Target: molybdenum-pterin-binding protein MopB.

Target sequence: MKPTLHVSPLEARTRFRIQVKHAVAIGPGKADVLQGIAETGSIAEAGRRLGMSYQRVWSLVQAMNRDFVEPLVTKQRGGSHGGGAELTPLGRRVLALYRDVEARAAAAVEAPLRELLTLIREDAGLDTDDEANDEPGEGAPGSSS

Starting minibinder: SLSLEEVEELFEEAKRQDGNLSPVEIAATLFSLYALAGEWDLAGKENAFVESKLSRSEIDELNNSIMARFPDIFEPLLEAEAAAGAESD

Here is the predicted structure of the unmutated complex.
Amino acid sequence: MKPTLHVSPLEARTRFRIQVKHAVAIGPGKADVLQGIAETGSIAEAGRRLGMSYQRVWSLVQAMNRDFVEPLVTKQRGGSHGGGAELTPLGRRVLALYRDVEARAAAAVEAPLRELLTLIREDAGLDTDDEANDEPGEGAPGSSS
Amino acid sequence: SLSLEEVEELFEEAKRQDGNLSPVEIAATLFSLYALAGEWDLAGKENAFVESKLSRSEIDELNNSIMARFPDIFEPLLEAEAAAGAESD
């Protein structure tokens, strides 16, 4: 039942979470929320792009606003007084710093991670036989396809 | 542009549609209205009450339930918030 030999490339990801005591002050999800708000000006639209409910995005925002020395997200001035959201200057700085951490960490581990991937059998974790009938799912940000 | 007066009117409309809201459901409804109106301090106060009673997953379920019970109120507000944010391009 193997219609074709389909060799999917192994995928490896590194995810960095910055914790204070037992709480995650910022990680990939919170950073993605900041970015979505910066790009759209809207908690609801950021949530739709990320597959998160409005309340979930709002909750992550309030956690960040509580955990950092100043708020990271505030209501958008002008326009619709009740509608939008925007990053504060600290929010933009935190996002930039987190993305820099992400990029540096990914670069630092790239070579050993690449070697590690050559040591993992391509059929490891196989259950679907194979077909990688991947949806091109991807929480892909707007840059994928 | 949802003013506090409009929040109060929408909350009274929600109560007319379903008047059996418990105290935590009242707080969750007001949280959603205040948050969509951009009244984050008031929203945070209501959310703090809800958080004192429920776990995070219970809060997510409650807010989804509130929005499903009053779609005439919440669906348009969510669409308006999204449109207002996207318009600044």

All structures and binding effects here are computational predictions, with no experimental measurement behind them.

## Candidate 1

The binder carrying L36→F and A84→E is predicted to bind far less avidly than the working design, which is the starting sequence. Originally, binder L36 in helix 2 rests against target Y54, and binder A84 in helix 5 grazes target S80. The variant has no reliable placement on the target, so its contacts cannot be read and neither mutation can be blamed alone. Both are dropped.

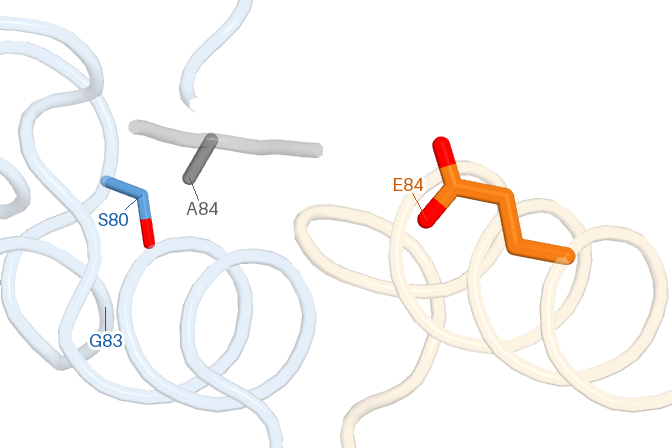
A84→E overlaid on the earlier pose, with the old side chain gray, the new one orange, and target S80 and G83 blue. In every panel, a dashed line is a polar contact in that particular model; only those that persist from model to model count as bonds in the text.

## Candidate 2

The model says A43→M greatly weakens the interface. Binder A43, in helix 3, sits against target W58, and with methionine there no dependable complex emerges. Alanine's single methyl group lets a helix lie close to an aromatic ring, so the longer side chain probably lacks room. A43 stays.

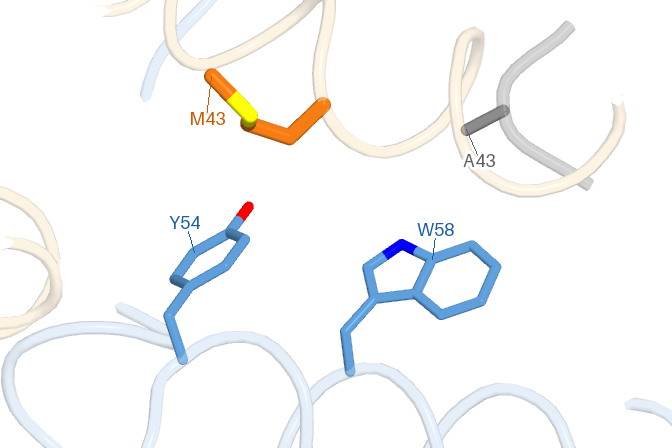
A43→M overlaid on the earlier pose, with target Y54 and W58.

## Candidate 3

Here's the deal with P23→A: predicted binding is much worse. Binder P23, in helix 2, has no steady contact with the target, yet the variant's bound position is uncertain. Contacts do not explain this. Proline restricts the backbone and may help set the binder's own shape. The mutation is discarded.

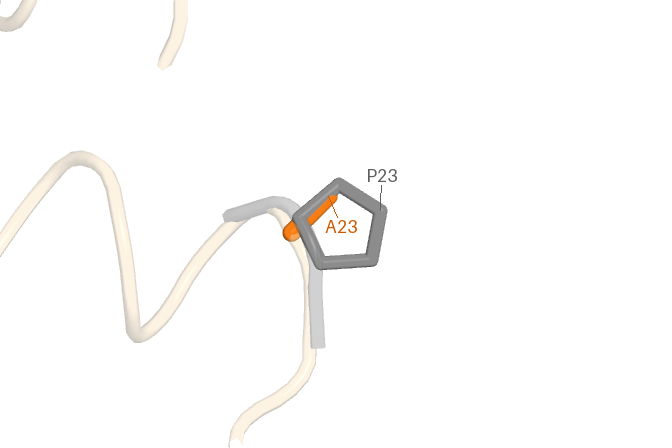
P23→A overlaid on the earlier pose, with no target residue near enough to draw.

## Candidate 4

In the L78→G variant, computed recognition of the target is far poorer. Binder L78, in helix 5, lies against target Y54, while the glycine version cannot be placed reliably. Glycine removes the nonpolar side chain and also tends to destabilize helices, and either effect could contribute. The working design is unchanged.

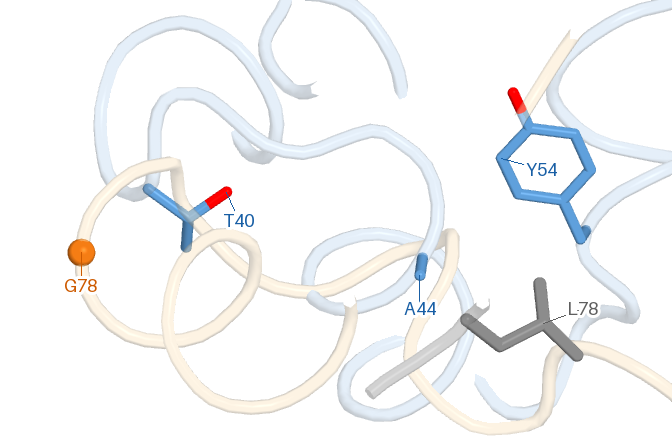
L78→G overlaid on the earlier pose, with target T40, A44 and Y54.

## Candidate 5

The variant with A35→R and L78→G is expected to bind far less avidly than the working design. Binder A35, in helix 2, nestles against target Y54 and W58 and hydrogen-bonds to Y54 through its backbone, and binder L78 meets the same tyrosine. No trustworthy bound arrangement remains. Arginine may be too bulky here, but L78→G already does heavy damage alone, so the arginine's effect is unknown. Neither is kept.

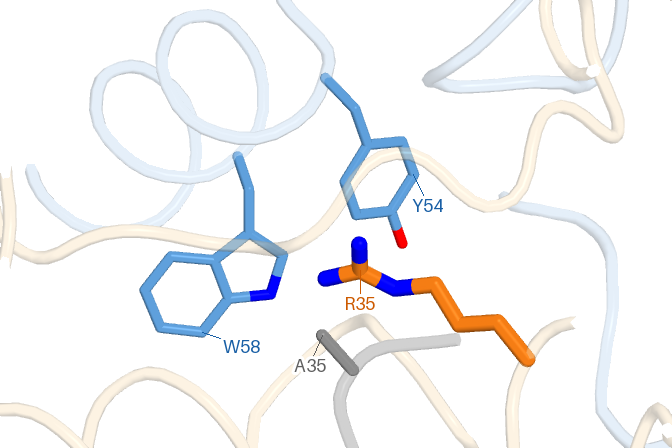
A35→R overlaid on the earlier pose, with target Y54 and W58.

## Candidate 6

The model says W40→Y with G85→E leaves the interface about as strong as before. Binder W40, in helix 3, covers target I43, V61, V73, T74 and A85, whereas the tyrosine meets target W58, T74 and K75. Binder G85 skims target T40, G41, S42 and Q76, and the glutamate skims only T40.

Elsewhere, binder S32 and M67 gain contacts with target Q55, binder N47 leaves target W58, and binder A86 loses its backbone hydrogen bond to target T40. A second large aromatic seems serviceable at position 40, with gains and losses roughly cancelling. The pair is not carried forward.

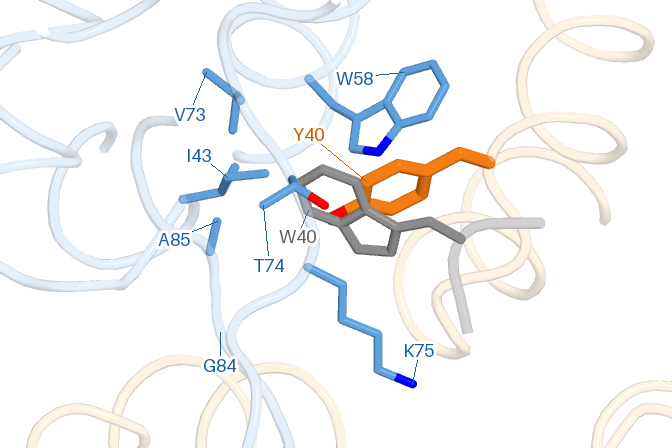
W40→Y with target I43, W58, V73, T74, K75, G84 and A85.

## Candidate 7

For L78→E with G85→E, the upshot is much worse predicted binding. Binder L78 normally meets target Y54, and binder G85 lies at the fringe near target T40, but the variant's placement is unresolved. Since G85→E is tolerated alongside W40→Y, suspicion falls on putting a charge against the tyrosine ring, though this pair does not isolate it. Both are dropped.

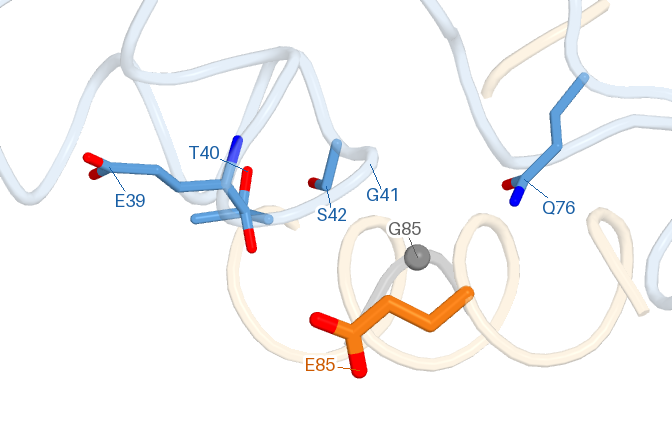
G85→E overlaid on the earlier pose, with target E39, T40, G41, S42 and Q76.

## Candidate 8

In the L36→V variant, modelled recognition is far poorer. Binder L36 touches target Y54, and the valine version yields no credible complex. Being nonpolar is evidently not enough. Valine is shorter, branches next to the backbone and is less comfortable in a helix, which may spoil the fit around the tyrosine. L36 stays.

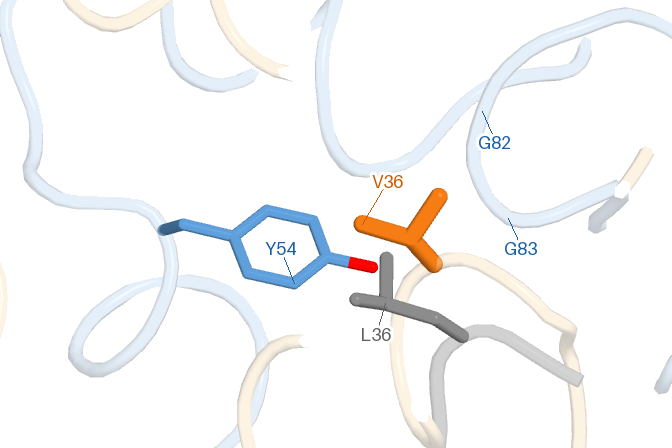
L36→V with target Y54, G82 and G83.

## Candidate 9

The M67→E variant is predicted to bind more avidly than the working design. Binder M67, in helix 4, has no steady target contact, but the glutamate lies against target Q55 and hydrogen-bonds to it. A carboxylate is a good acceptor for a glutamine amide, which plausibly contributes to the gain.

Binder S32 also gains a hydrogen bond to Q55, binder R56 meets the target's own R56, and binder E81 meets target I43. Against that, binder W40 loses target V61 and A85, and binder N47 loses target W58. This candidate becomes the working design.

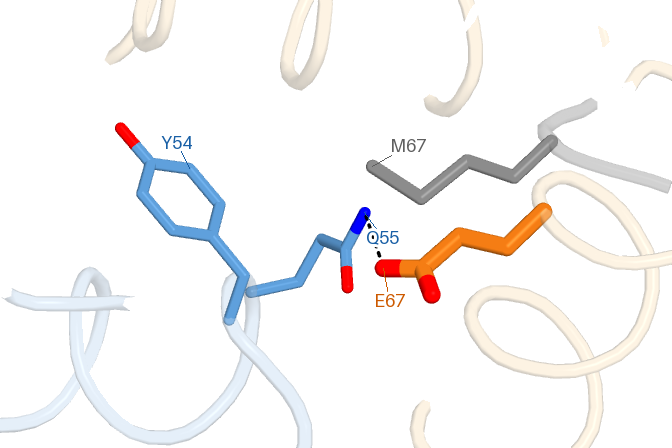
M67→E with target Y54 and Q55.

## Candidate 10

The model says F31→N with E67→I sharply weakens the interface. Binder F31, in helix 2, presses against target Q55 and W58, while the asparagine offers only a hydrogen bond to W58. Isoleucine at binder position 67 gives up the bond to Q55 and merely brushes target Y54, and binder E81 loses its contact with that tyrosine. Lost aromatic packing and a lost polar partner could both matter. Neither mutation is kept.

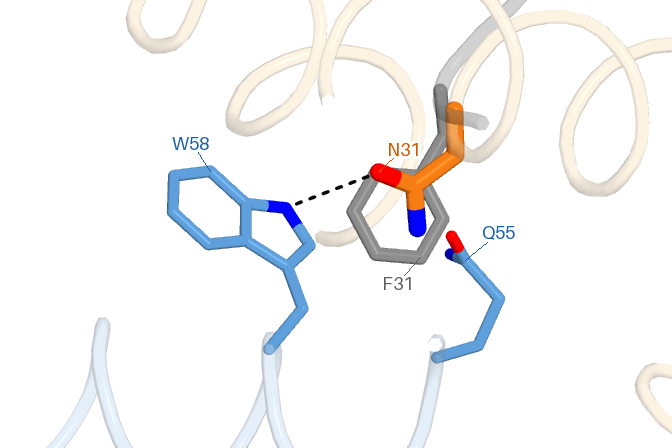
F31→N with target Q55 and W58.

## Candidate 11

Here's the deal with W40→H plus E81→I: the variant is computed to bind far worse. In the working design, binder W40 spans target I43, W58, V73, T74 and K75. Binder E81, in helix 5, hydrogen-bonds to target S42 and the backbone of target I43 and A44. The variant has no well-defined bound position. Histidine offers less nonpolar surface, and isoleucine cannot make those side-chain bonds, so either could be responsible. Both are discarded.

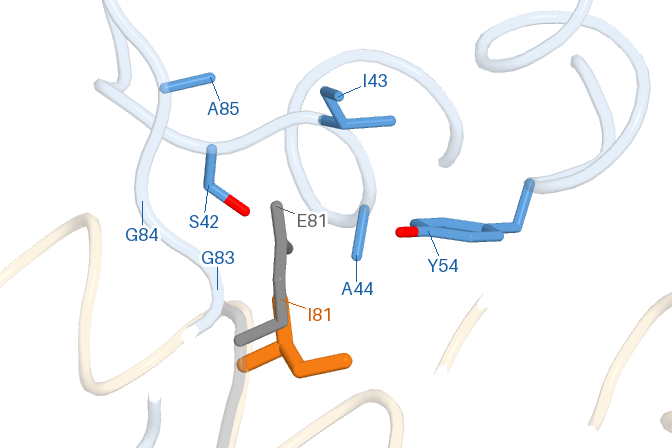
E81→I with target S42, I43, A44, Y54, G83, G84 and A85.

## Candidate 12

With E81→R and D89→E, predicted recognition is far poorer. Binder E81 appears to cap the start of a target helix, where the backbone NH groups of I43 and A44 would suit a carboxylate. Binder D89, the last residue, only grazes target E39 and T40. The variant cannot be positioned with confidence. The charge reversal at 81 is the likelier cause, although it is not tested alone. The working design stands.

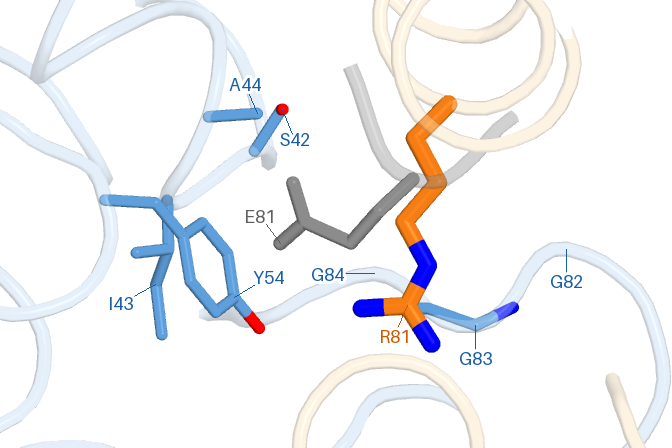
E81→R with target S42, I43, A44, Y54, G82, G83 and G84.

## Candidate 13

The variant with W40→L and S88→H is expected to bind far less avidly than the working design. Binder W40 covers the broad patch around target W58 and V73, and binder S88, in helix 5, hydrogen-bonds to target Q76. The new contacts are too uncertain to read. Leucine may be a poor substitute for a large flat ring, but the change at 88 could share the blame. Neither is retained.

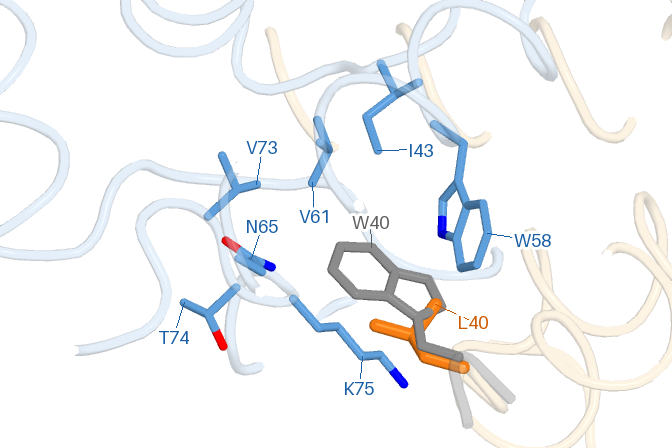
W40→L with target I43, W58, V61, N65, V73, T74 and K75.

## Candidate 14

The model says A82→W weakens the interface. Binder A82, in helix 5, lightly touches target S42 and R48, while the tryptophan settles against target E45. The added contact does not itself explain the loss. Perhaps so large and hydrophobic a ring is ill suited to this charged edge of the target. A82 stays.

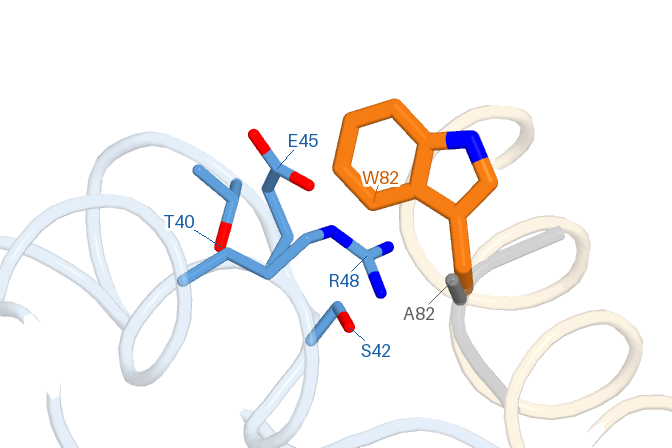
A82→W with target T40, S42, E45 and R48.

## Candidate 15

For N63→S with L78→M, the upshot is better predicted binding. Binder N63, in helix 4, rests on target Q55, whereas the smaller serine only skims target S53, Y54 and Q55. Methionine at binder position 78 keeps leucine's contact with Y54.

The binder also shifts on the target. Its F31 reaches target Y54, its W40 regains target V61, and its N47 hydrogen-bonds to target Q55. Hydrogen bonds from binder S32 and E67 to Q55 disappear, as does the one from the binder A35 backbone to Y54. A smaller residue at 63 and a flexible nonpolar one at 78 may allow this reseating, but their contributions cannot be separated. Both join the working design.

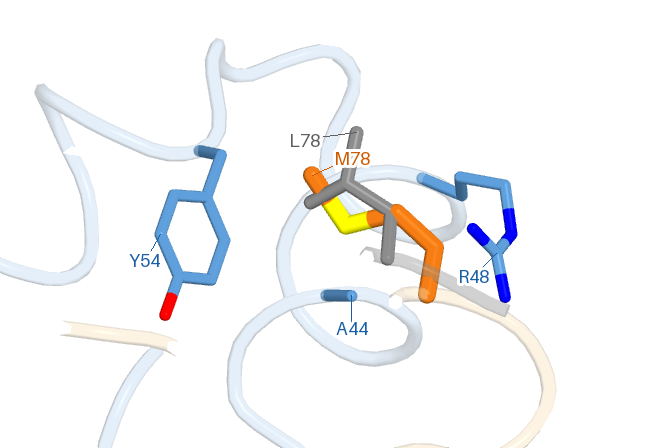
L78→M with target A44, R48 and Y54.

## Candidate 16

In the L36→F variant, computed recognition is essentially unchanged. The phenylalanine keeps leucine's contact with target Y54 and adds target A44, while binder A35 loses target W58. There seems to be room for a ring, without net benefit. This points toward A84→E as the problem in candidate 1, but only weakly, since the background has changed. L36 is retained.

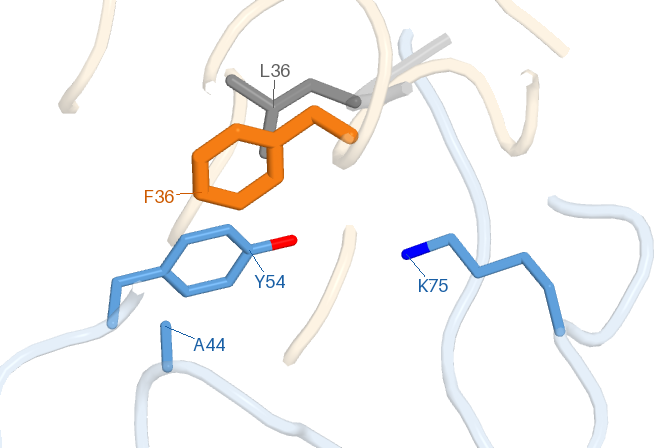
L36→F with target A44, Y54 and K75.

## Candidate 17

The A82→H variant is predicted to bind about as well as the working design. Binder A82 now brushes target T40, S42, E45 and R48. Histidine makes fuller contact with S42 and E45, while binder W40 loses target V61. A ring smaller and more polar than tryptophan may suit this edge better, though the two are tried on different backgrounds. It is not adopted.

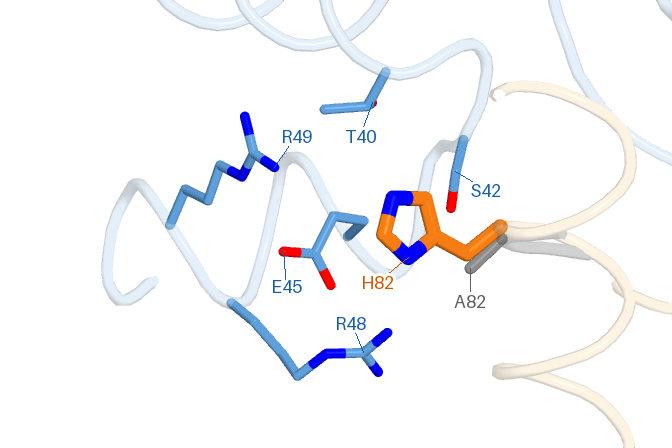
A82→H with target T40, S42, E45, R48 and R49.

## Candidate 18

The model says L36→A weakens the interface. The leucine's side-chain contact with target Y54 gives way to a hydrogen bond from the binder backbone, which apparently does not repay the lost nonpolar surface. Together with valine and phenylalanine, this suggests that position 36 needs at least leucine's reach. The mutation is dropped.

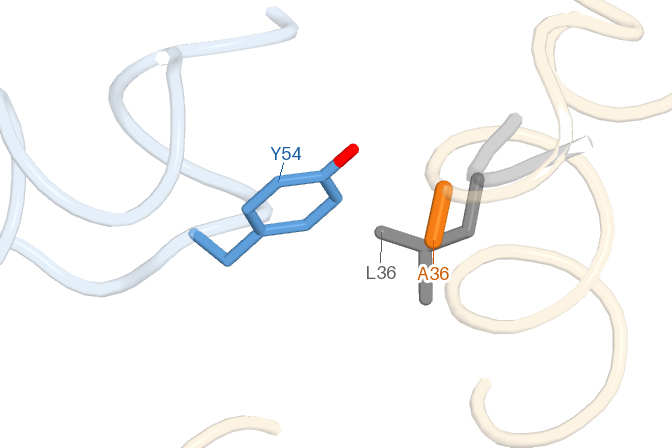
L36→A with target Y54.

## Final design

The best design overall is candidate 15, carrying N63→S, M67→E and L78→M. It is predicted to bind far better than the start, and its interface is modelled with confidence.

Final sequence: SLSLEEVEELFEEAKRQDGNLSPVEIAATLFSLYALAGEWDLAGKENAFVESKLSRSEIDELSNSIEARFPDIFEPLMEAEAAAGAESD

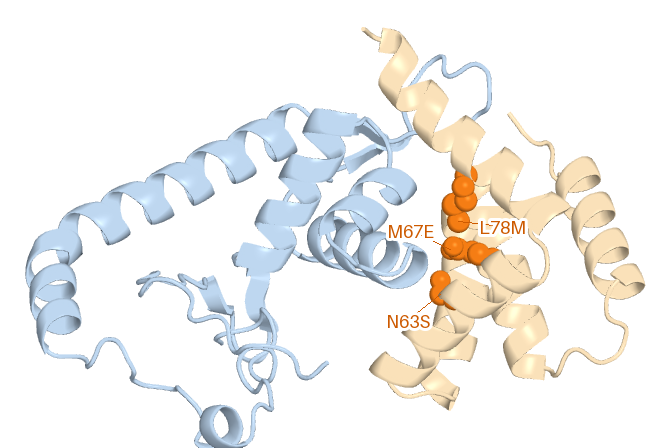
The final complex, with the target pale blue, the binder pale orange and side chains that differ from the start as orange spheres.

## What the predictions favor

The predictions favor close nonpolar packing around target Y54 and W58. Binder F31 and A35 touch both rings, a small A43 fits against W58, and L36 and M78 meet Y54. Leucine or methionine serves at 78, and leucine or, in the final background, phenylalanine at 36. Binder position 40 appears to need a large aromatic for the patch running from target I43 and W58 to V73, T74 and K75. Nearby, the backbone of binder G38 hydrogen-bonds to target K75.

Polar partners complete the interface. Binder E81 supplies a carboxylate for target S42 and the backbone of I43 and A44. Target Q55 hydrogen-bonds with binder N47, E51 and R56, and target S53 with binder D60. Both improvements rearrange the bonds around Q55, so polar company for it seems to matter more than any single pairing: even E67 loses its bond in the final design.

The predictions argue against shortening binder 36, glycine at 78, methionine at 43, tryptophan at 82, and alanine in place of P23, even though that proline makes no steady contact. On the weaker evidence of paired mutations, they also disfavor a charge at 78, losing the aromatic bulk at 31 or 40, and replacing the glutamate at 81.